Target, a peptidase inhibitor: MNVRKRIALTAAAAAVSGGLALAPAAGASAAPAPAGHGSVTVQRAPANCPRGYLCVYPKLNFKGTPKKVRSNNRNLQHYGGAFNWPLSAYNNGTQCSVTVYQKANYRGQHAKLNRGTGWKAIGGNLLTIYSNKWCVR

Starting binder, a 76-residue minibinder: QDNTPEARAFKRRLKRIRGKIFEIDDLAGGSAAAQRELRRKKRAALAELRRWLAATPDPENRELVQYLIRKVESIQ

Folding the sequences together gives this model.
């Protein structure tokens, strides 16, 4: 079968492959579908997430009234609300990533959320956010 | 809007499903016996969630039920 040799002729369509460099836009144009397991860079923080805060939402897609966190917290459980069932979150911090933990005292399942990014849908085994720590490498 | 009988029923079912998801999560990463129980509870929860999705016309509520399906599928 000599069909493989005609693949080399499509290299002459390198002008068409010029679009190949733009094809990786699939990673940029595709919704960061890793449903809460990865970060989604949004053009703008949600209006109700003030600068300097981690915002944790009781609904998907940064909807509802967030719980807002500015510092490191060893125990968020008693604040209730979205910490008991976080569905989305945004890091509007000014300097660092934030790591959120399912258990108090920085224990259990955790995930890092980069500055200026958010999770439209928190996935994986992260069912609660009971502690947070800024600037964890 | 959030006080209709339909909205209250949806919220009650959501609360019950949340409890089942926590039960499933408690079994994650456990012994062989816990893993067998995990698989059984996941199958039951997913069947219930899929029936619920089929019976849910509201788009926002459908998105939430779809999210819950993905959440349960992800627990191991």
């Amino acid at each position: 079968m000599n069909v493989r040799k005609r693949i080399a002729l499509t290299a002459a369509a390198a002008a068409v492959s010029g679009g190949l460099a733009l094809a990786p836009a699939a990673g940029a144009s595709a919704a960061p579908a890793p449903a809460g397991h990865g970060s989604v860079t949004v053009q703008r923080a949600p209006a109700n997430c003030p600068r300097g805060y981690l915002c944790v939402y009781p609904k998907l897609n940064f909807k509802g009234t967030p719980k807002k966190v500015r510092s490191n917290n060893r125990n968020l459980q008693h604040y209730g609300g979205a910490f008991n069932w976080p569905l989305s979150a945004y890091n509007n911090g000014t300097q660092c990533s934030v790591t959120v933990y399912q258990k108090a005292n920085y224990r259990g399942q955790h995930a890092k959320l980069n500055r200026g990014t958010g999770w439209k849908a928190i996935g994986g085994n992260l069912l609660t956010i009971y502690s947070n720590k800024w600037c964890v490498r | 809007q959030d006080n209709t009988p339909e909205a209250r029923a949806f919220k009650r079912r959501l609360k019950r499903i949340r409890g089942k998801i926590f039960e499933i999560d408690d079994l994650a990463g456990g012994s062989a016996a816990a893993q067998r129980e995990l698989r059984r509870k996941k199958r039951a929860a997913l069947a219930e969630l899929r029936r619920w999705l089929a019976a849910t016309p509201d788009p926002e509520n459908r998105e939430l039920v779809q999210y819950l399906i993905r959440k349960v599928e992800s627990i191991q």

All structures and binding effects described here were predicted by computation, and none was measured.

## Mutant 1: R18M

The starting design served as the first baseline. In its helix 1, R18 hydrogen-bonded to the backbone of target N84 and lay against target W85. R18M was predicted to be very harmful, and the model could not place the binder reliably. Methionine keeps a long, greasy chain but cannot donate a side-chain hydrogen bond, so arginine's polar tip probably mattered.

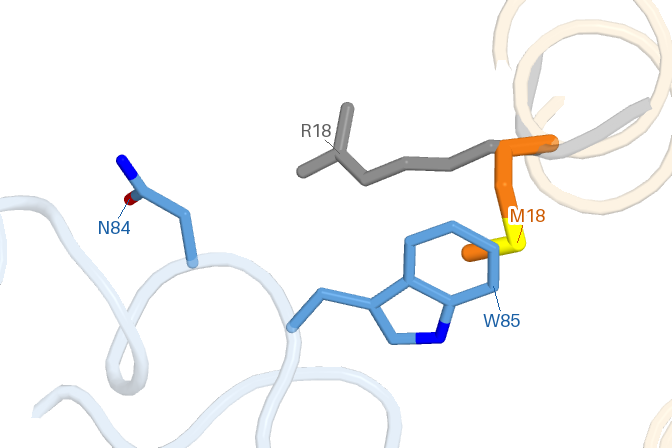
R18M laid onto the baseline's pose near target N84 and W85, with the old side chain gray, the new one orange and target residues blue. These views use one predicted model apiece and draw its polar contacts as dashes; a bond that most other predictions lack is treated as absent in the text.

## Mutant 2: L14V

Binder L14, one turn earlier in helix 1, also rested against target W85. The swap to valine was expected to enhance affinity, and it became the baseline. The shorter V14 only grazed W85. Less contact does not explain a gain, but a large side chain was apparently unnecessary here.

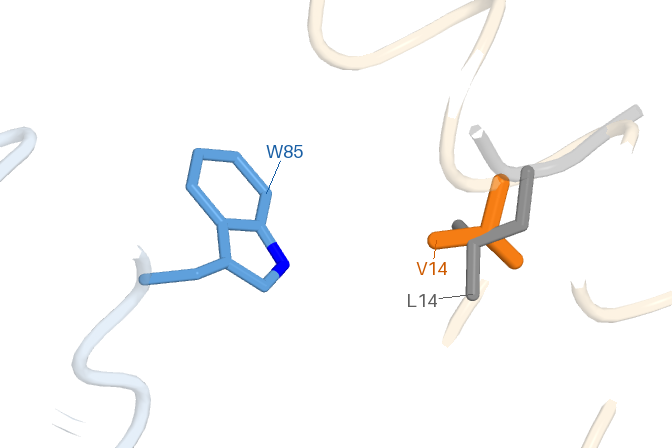
L14V beside target W85.

## Mutant 3: E60Q and L68N

Both swaps lay in the binder's helix 3, where E60 brushed target K59 and K63, and L68 sat against target W85. Together they were computed to be highly unfavorable, leaving no trustworthy bound structure. E60Q removed a negative charge near lysines, while L68N put a polar amide against an aromatic ring. Either could have been responsible.

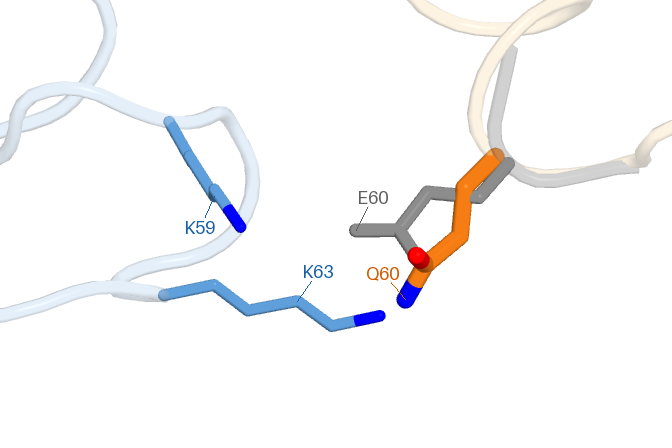
E60Q laid onto the baseline's pose near target K59 and K63.

## Mutant 4: L64F

Binder L64, in helix 3, lightly touched target L60 and L87. With phenylalanine there, the design was much less likely to bind, by the model. F64 did press against L87, and binder V14 closed in on target W85, but binder K71 lost its hydrogen bond to the backbone of target G124. The bulky ring may have improved local packing at the expense of the fit farther along the helix.

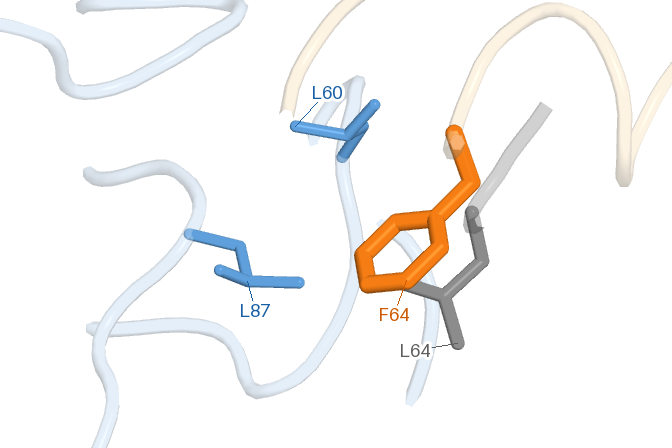
L64F beside target L60 and L87.

## Mutant 5: L64R

The same binder leucine, at the edge of target L60 and L87, was swapped for arginine. This was expected to hurt badly. No dependable complex emerged, plausibly because a long, charged side chain is costly to bury among leucines.

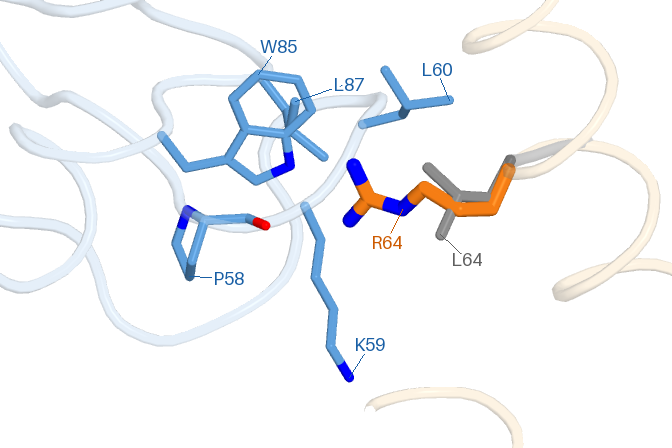
L64R laid onto the baseline's pose near target K59, L60, W85 and L87.

## Mutant 6: L64A

Alanine reduced binder L64, with its light touch on target L60 and L87, to a methyl group. The model predicted a large drop in affinity and could not settle on a binding mode. With larger, charged and smaller replacements all faring poorly, the site seemed to need a hydrophobic side chain of about leucine's size and shape. Its faint contacts had understated its importance.

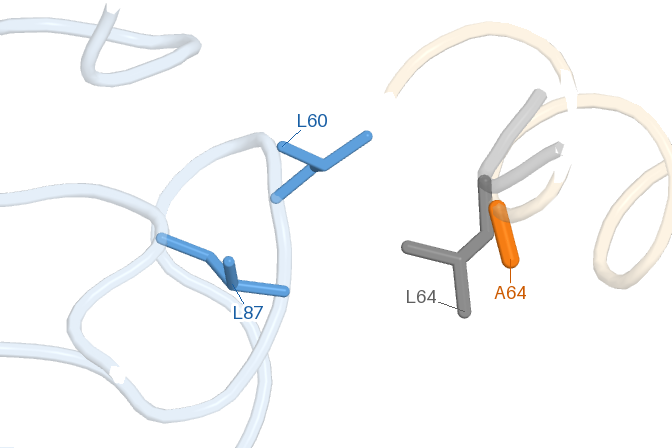
L64A laid onto the baseline's pose near target L60 and L87.

## Mutant 7: R18H

Histidine replaced binder R18, which bonded to the backbone of target N84 and leaned on target W85. The swap was computed to be strongly unfavorable, and the binder's placement became uncertain. Histidine can donate a hydrogen bond, but it is shorter and usually uncharged, so it probably could not reproduce arginine's reach.

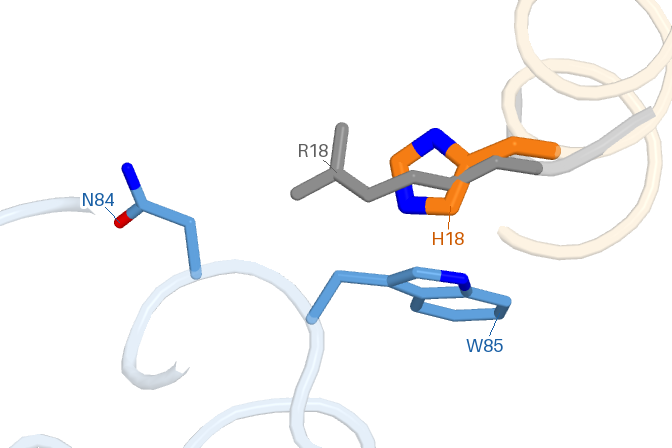
R18H laid onto the baseline's pose near target N84 and W85.

## Mutant 8: I75E

Binder I75, in the loop after helix 3, made only glancing contact with target N125. Glutamate there was expected to reduce affinity sharply, and it yielded no reliable complex. So slight a contact does not account for this. The isoleucine may have supported the binder's own fold, or a negative charge may have been unwelcome beside the target's loop.

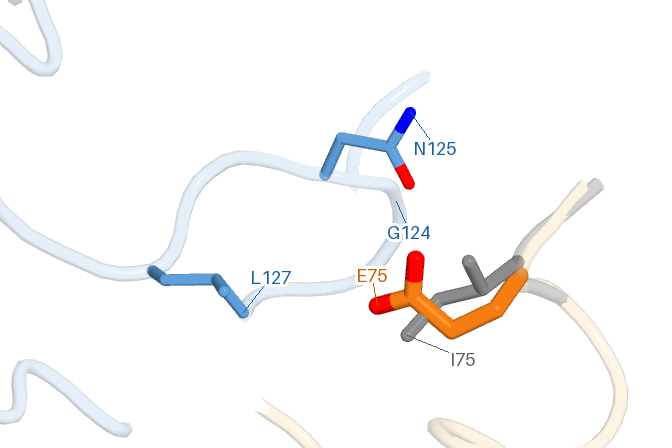
I75E laid onto the baseline's pose near target G124, N125 and L127.

## Mutant 9: R18E

This swap reversed the charge of binder R18, the partner of target N84 and W85. It was predicted to be very harmful. E18 still lay against W85, but the hydrogen bond to the N84 backbone was gone, as a carboxylate cannot donate to a carbonyl. Alongside methionine and histidine, this suggested that touching W85 was not enough without arginine's long, positive, hydrogen-donating side chain.

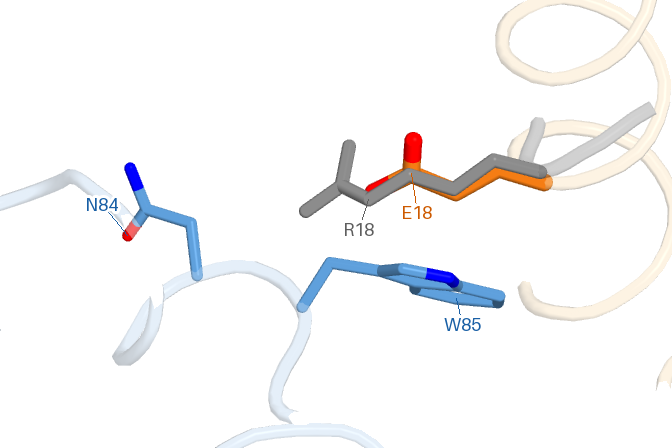
R18E beside target N84 and W85.

## Mutant 10: E63Y and L64Y

In helix 3, binder E63 lay against target L60 and hydrogen-bonded to target N61, while binder L64 skimmed target L60 and L87. Two tyrosines in their place made binding far less likely, by the model, which found no convincing arrangement. Position 64 had already rejected an aromatic ring, so L64Y might have sufficed, and the effect of E63Y remained unknown.

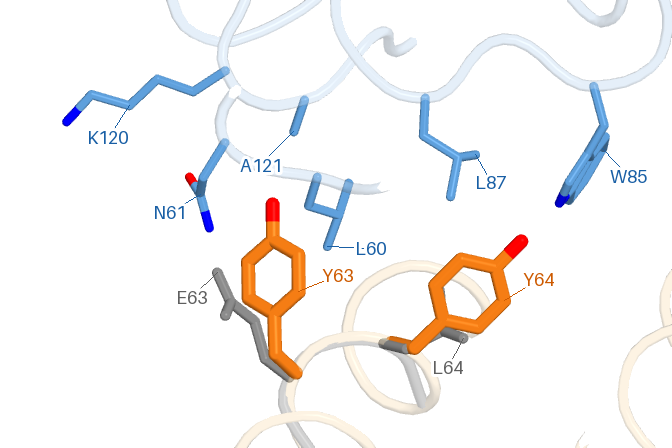
E63Y and L64Y laid onto the baseline's pose near target L60, N61, W85 and L87.

## Mutant 11: K71R

From helix 3, binder K71 hydrogen-bonded to the backbone of target I122, G123, G124 and L126 and rested on target L127. Arginine, which keeps the charge, was computed to be highly unfavorable.

The binder moved, and its V14 came against target W85. R71 contacted G123, G124 and L127 and still bonded to the G124 and L126 backbone, but the bonds to I122 and G123 were lost. Lysine's compact ammonium group probably fitted this loop's cluster of carbonyls better than a broad, flat guanidinium did.

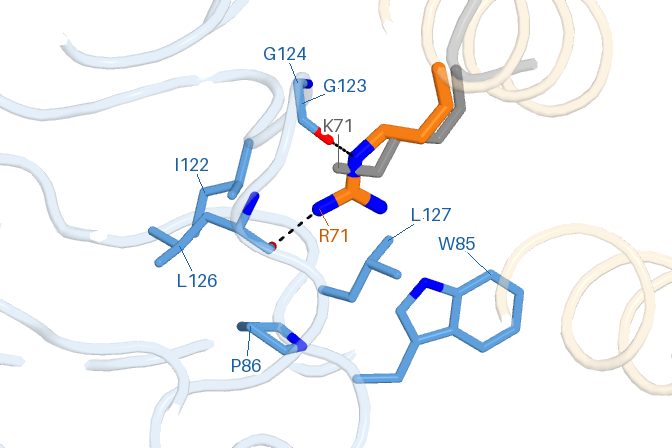
K71R beside target I122, G123, G124, L126 and L127.

## Mutant 12: D25N and K71Q

Binder D25, in helix 1, lay against target L127, as did binder K71, which also bonded to the backbone of that target loop. Swapping both for neutral amides was expected to reduce affinity. The binder repositioned, with N25 still on L127 and Q71 against G124 and L127, but position 71 no longer made backbone hydrogen bonds. Their loss was a plausible cause, although the two swaps could not be separated.

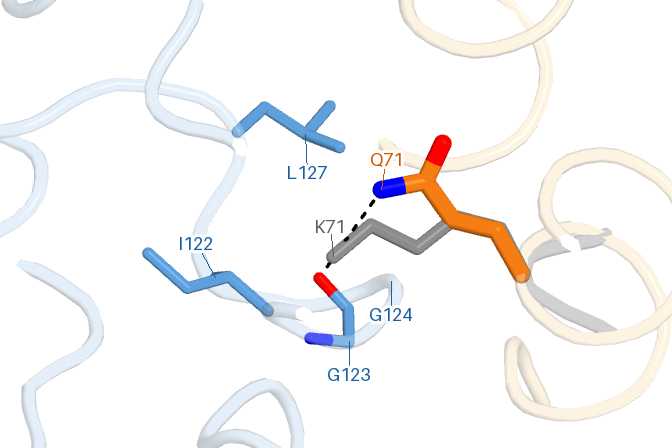
K71Q near target I122, G123, G124 and L127, with the old binder laid onto the new pose.

## Mutant 13: R70M

Binder R70, in helix 3, only brushed target A121. Methionine was predicted to be harmless but no improvement, so the baseline kept arginine. The binder shifted, and M70 made no lasting contact with the target. Unlike its neighbor K71, this position seemed to contribute little in that baseline.

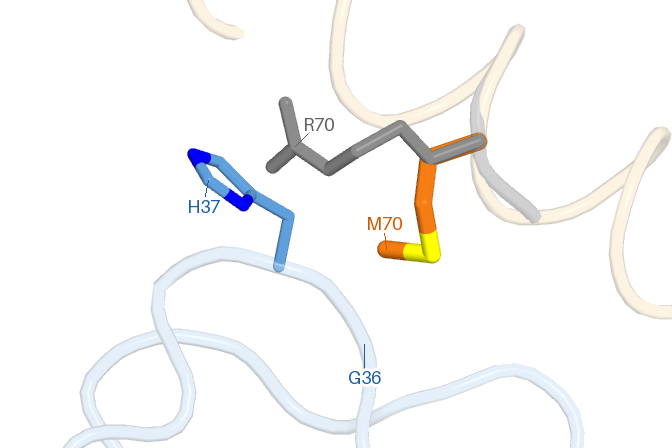
R70M with target G36 and H37, with the old binder laid onto the new pose.

## Mutant 14: A7G and S74A

Binder A7, in helix 1, had no stable contact with the target, while binder S74, in helix 3, grazed target G124 and N125. The pair of swaps was expected to help, and both joined L14V in the baseline. G7 still made no stable contact, whereas A74 settled against G124. Alanine favors helices and can nestle close to a glycine, which made S74A an attractive explanation, but neither swap was tested alone.

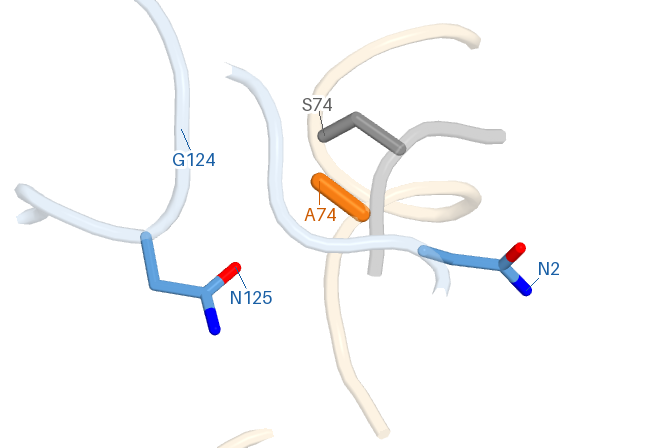
S74A with target N2, G124 and N125.

## Mutant 15: R18A and E60I

In the updated baseline, binder R18 lay against target W85, and binder E60 formed a salt bridge with target K63. Replacing them with alanine and isoleucine was computed to be strongly unfavorable, and no reliable pose remained. The earlier swaps at position 18 suggested that R18A could have done this alone, though losing the salt bridge may have contributed.

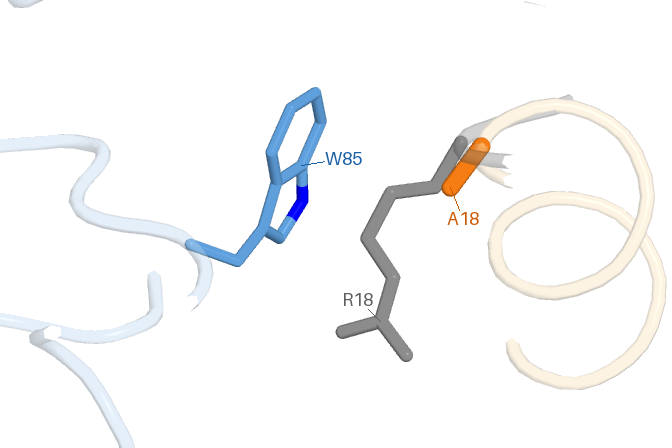
R18A laid onto the baseline's pose near target W85.

## Mutant 16: Y67V

Binder Y67, in helix 3, spread across target L60, L87, A121 and I122 and hydrogen-bonded to the I122 backbone. With valine there, the design was more likely to bind, by the model, and the swap entered the baseline.

V67 touched only L60, but the binder reseated itself. Its L64 now pressed against target L87 and its R70 against target G123, while its K71 traded a side-chain hydrogen bond to G123 for one between the two backbones. The tyrosine, for all its contacts, may have kept the rest of the helix from its best fit.

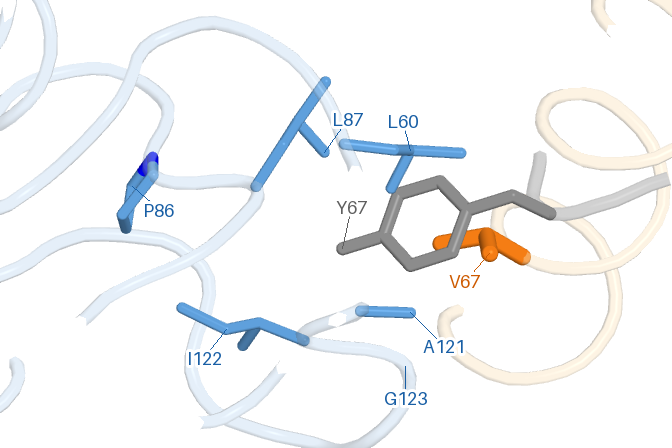
Y67V beside target L60, L87, A121, I122 and G123.

## Mutant 17: D25I

By now, binder D25 hydrogen-bonded to target Q102 as well as lying against target L127. Isoleucine was expected to hurt considerably. I25 kept the L127 contact but could not bond to Q102. The binder also moved, pulling its R70 off target G123 and its A74 off target N125. The aspartate's polar contact had probably helped hold the binder in register.

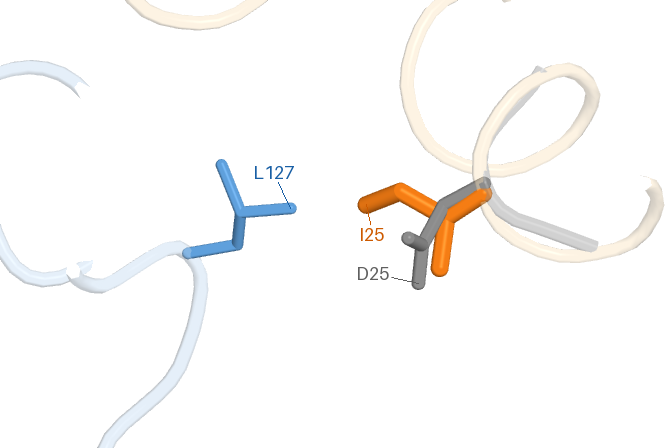
D25I near target L127, with the old binder laid onto the new pose.

## Mutant 18: K71A

Binder K71 now lay against target W85, G123 and L127, bonded to the I122 backbone and shared a backbone hydrogen bond with G123. Cutting it back to alanine was predicted to be severely harmful, and the model could no longer place the binder with confidence. Alanine offers neither the long hydrocarbon stem nor the ammonium tip. Together with arginine and glutamine, it pointed to a site suited specifically to lysine.

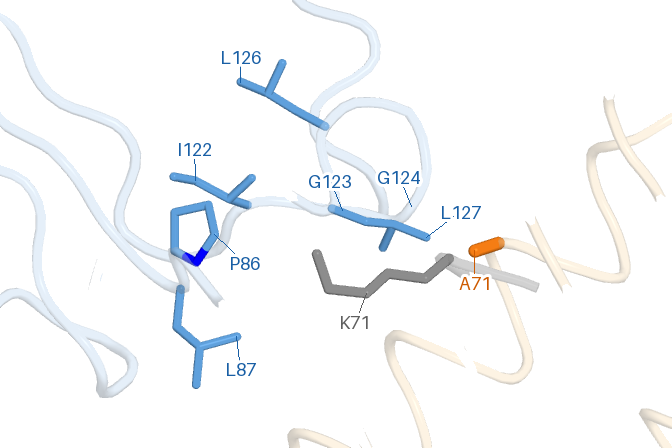
K71A laid onto the baseline's pose near target I122, G123, G124, L126 and L127.

## What this target wants

The best design was mutant 16, carrying A7G, L14V, Y67V and S74A. It had a confidently modelled interface and was predicted to be far more likely to bind than the starting design.

Final binder: QDNTPEGRAFKRRVKRIRGKIFEIDDLAGGSAAAQRELRRKKRAALAELRRWLAATPDPENRELVQVLIRKVEAIQ

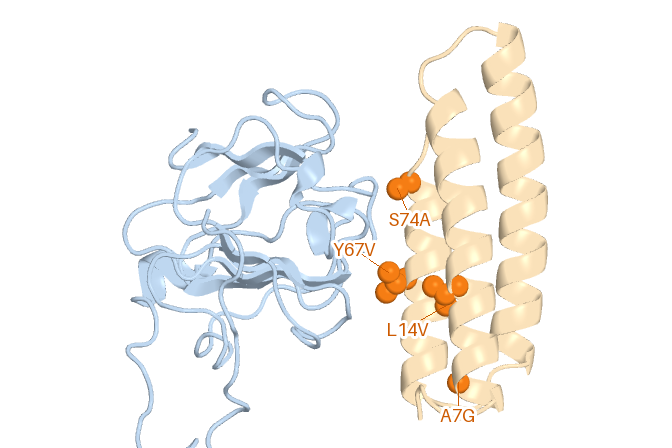
The whole final complex, with the target pale blue, the binder pale orange and the side chains that differ from the start as orange spheres.

The predictions favored two long, positive binder side chains that each combined packing with hydrogen bonds to the target's backbone. These were arginine at 18, against target N84 and W85, and lysine at 71, against the loop from I122 to L127. Every mutant that replaced either was predicted to bind less well. The model also favored leucine at binder position 64, on target L60 and L87, and aspartate at 25, by target Q102 and L127, and it preferred isoleucine to glutamate at 75.

Other binder residues completed the interface, with weaker evidence because they were changed only in pairs or not at all. Hydrophobic I21, F22 and L68 covered target W85, L127 and T128. Acidic D2, E60 and E63 met target K59, K63 and N61, respectively.

Smaller side chains were favored elsewhere on the binder: valine at 14 and 67, and alanine at 74, tested only together with glycine at 7. The predictions argued against bulk, charge or a gap at 64, a hydrophobic residue at 25, and even the conservative swap of lysine for arginine at 71. Overall, they favored keeping the polar anchors and trimming selected side chains around them over simply adding contact.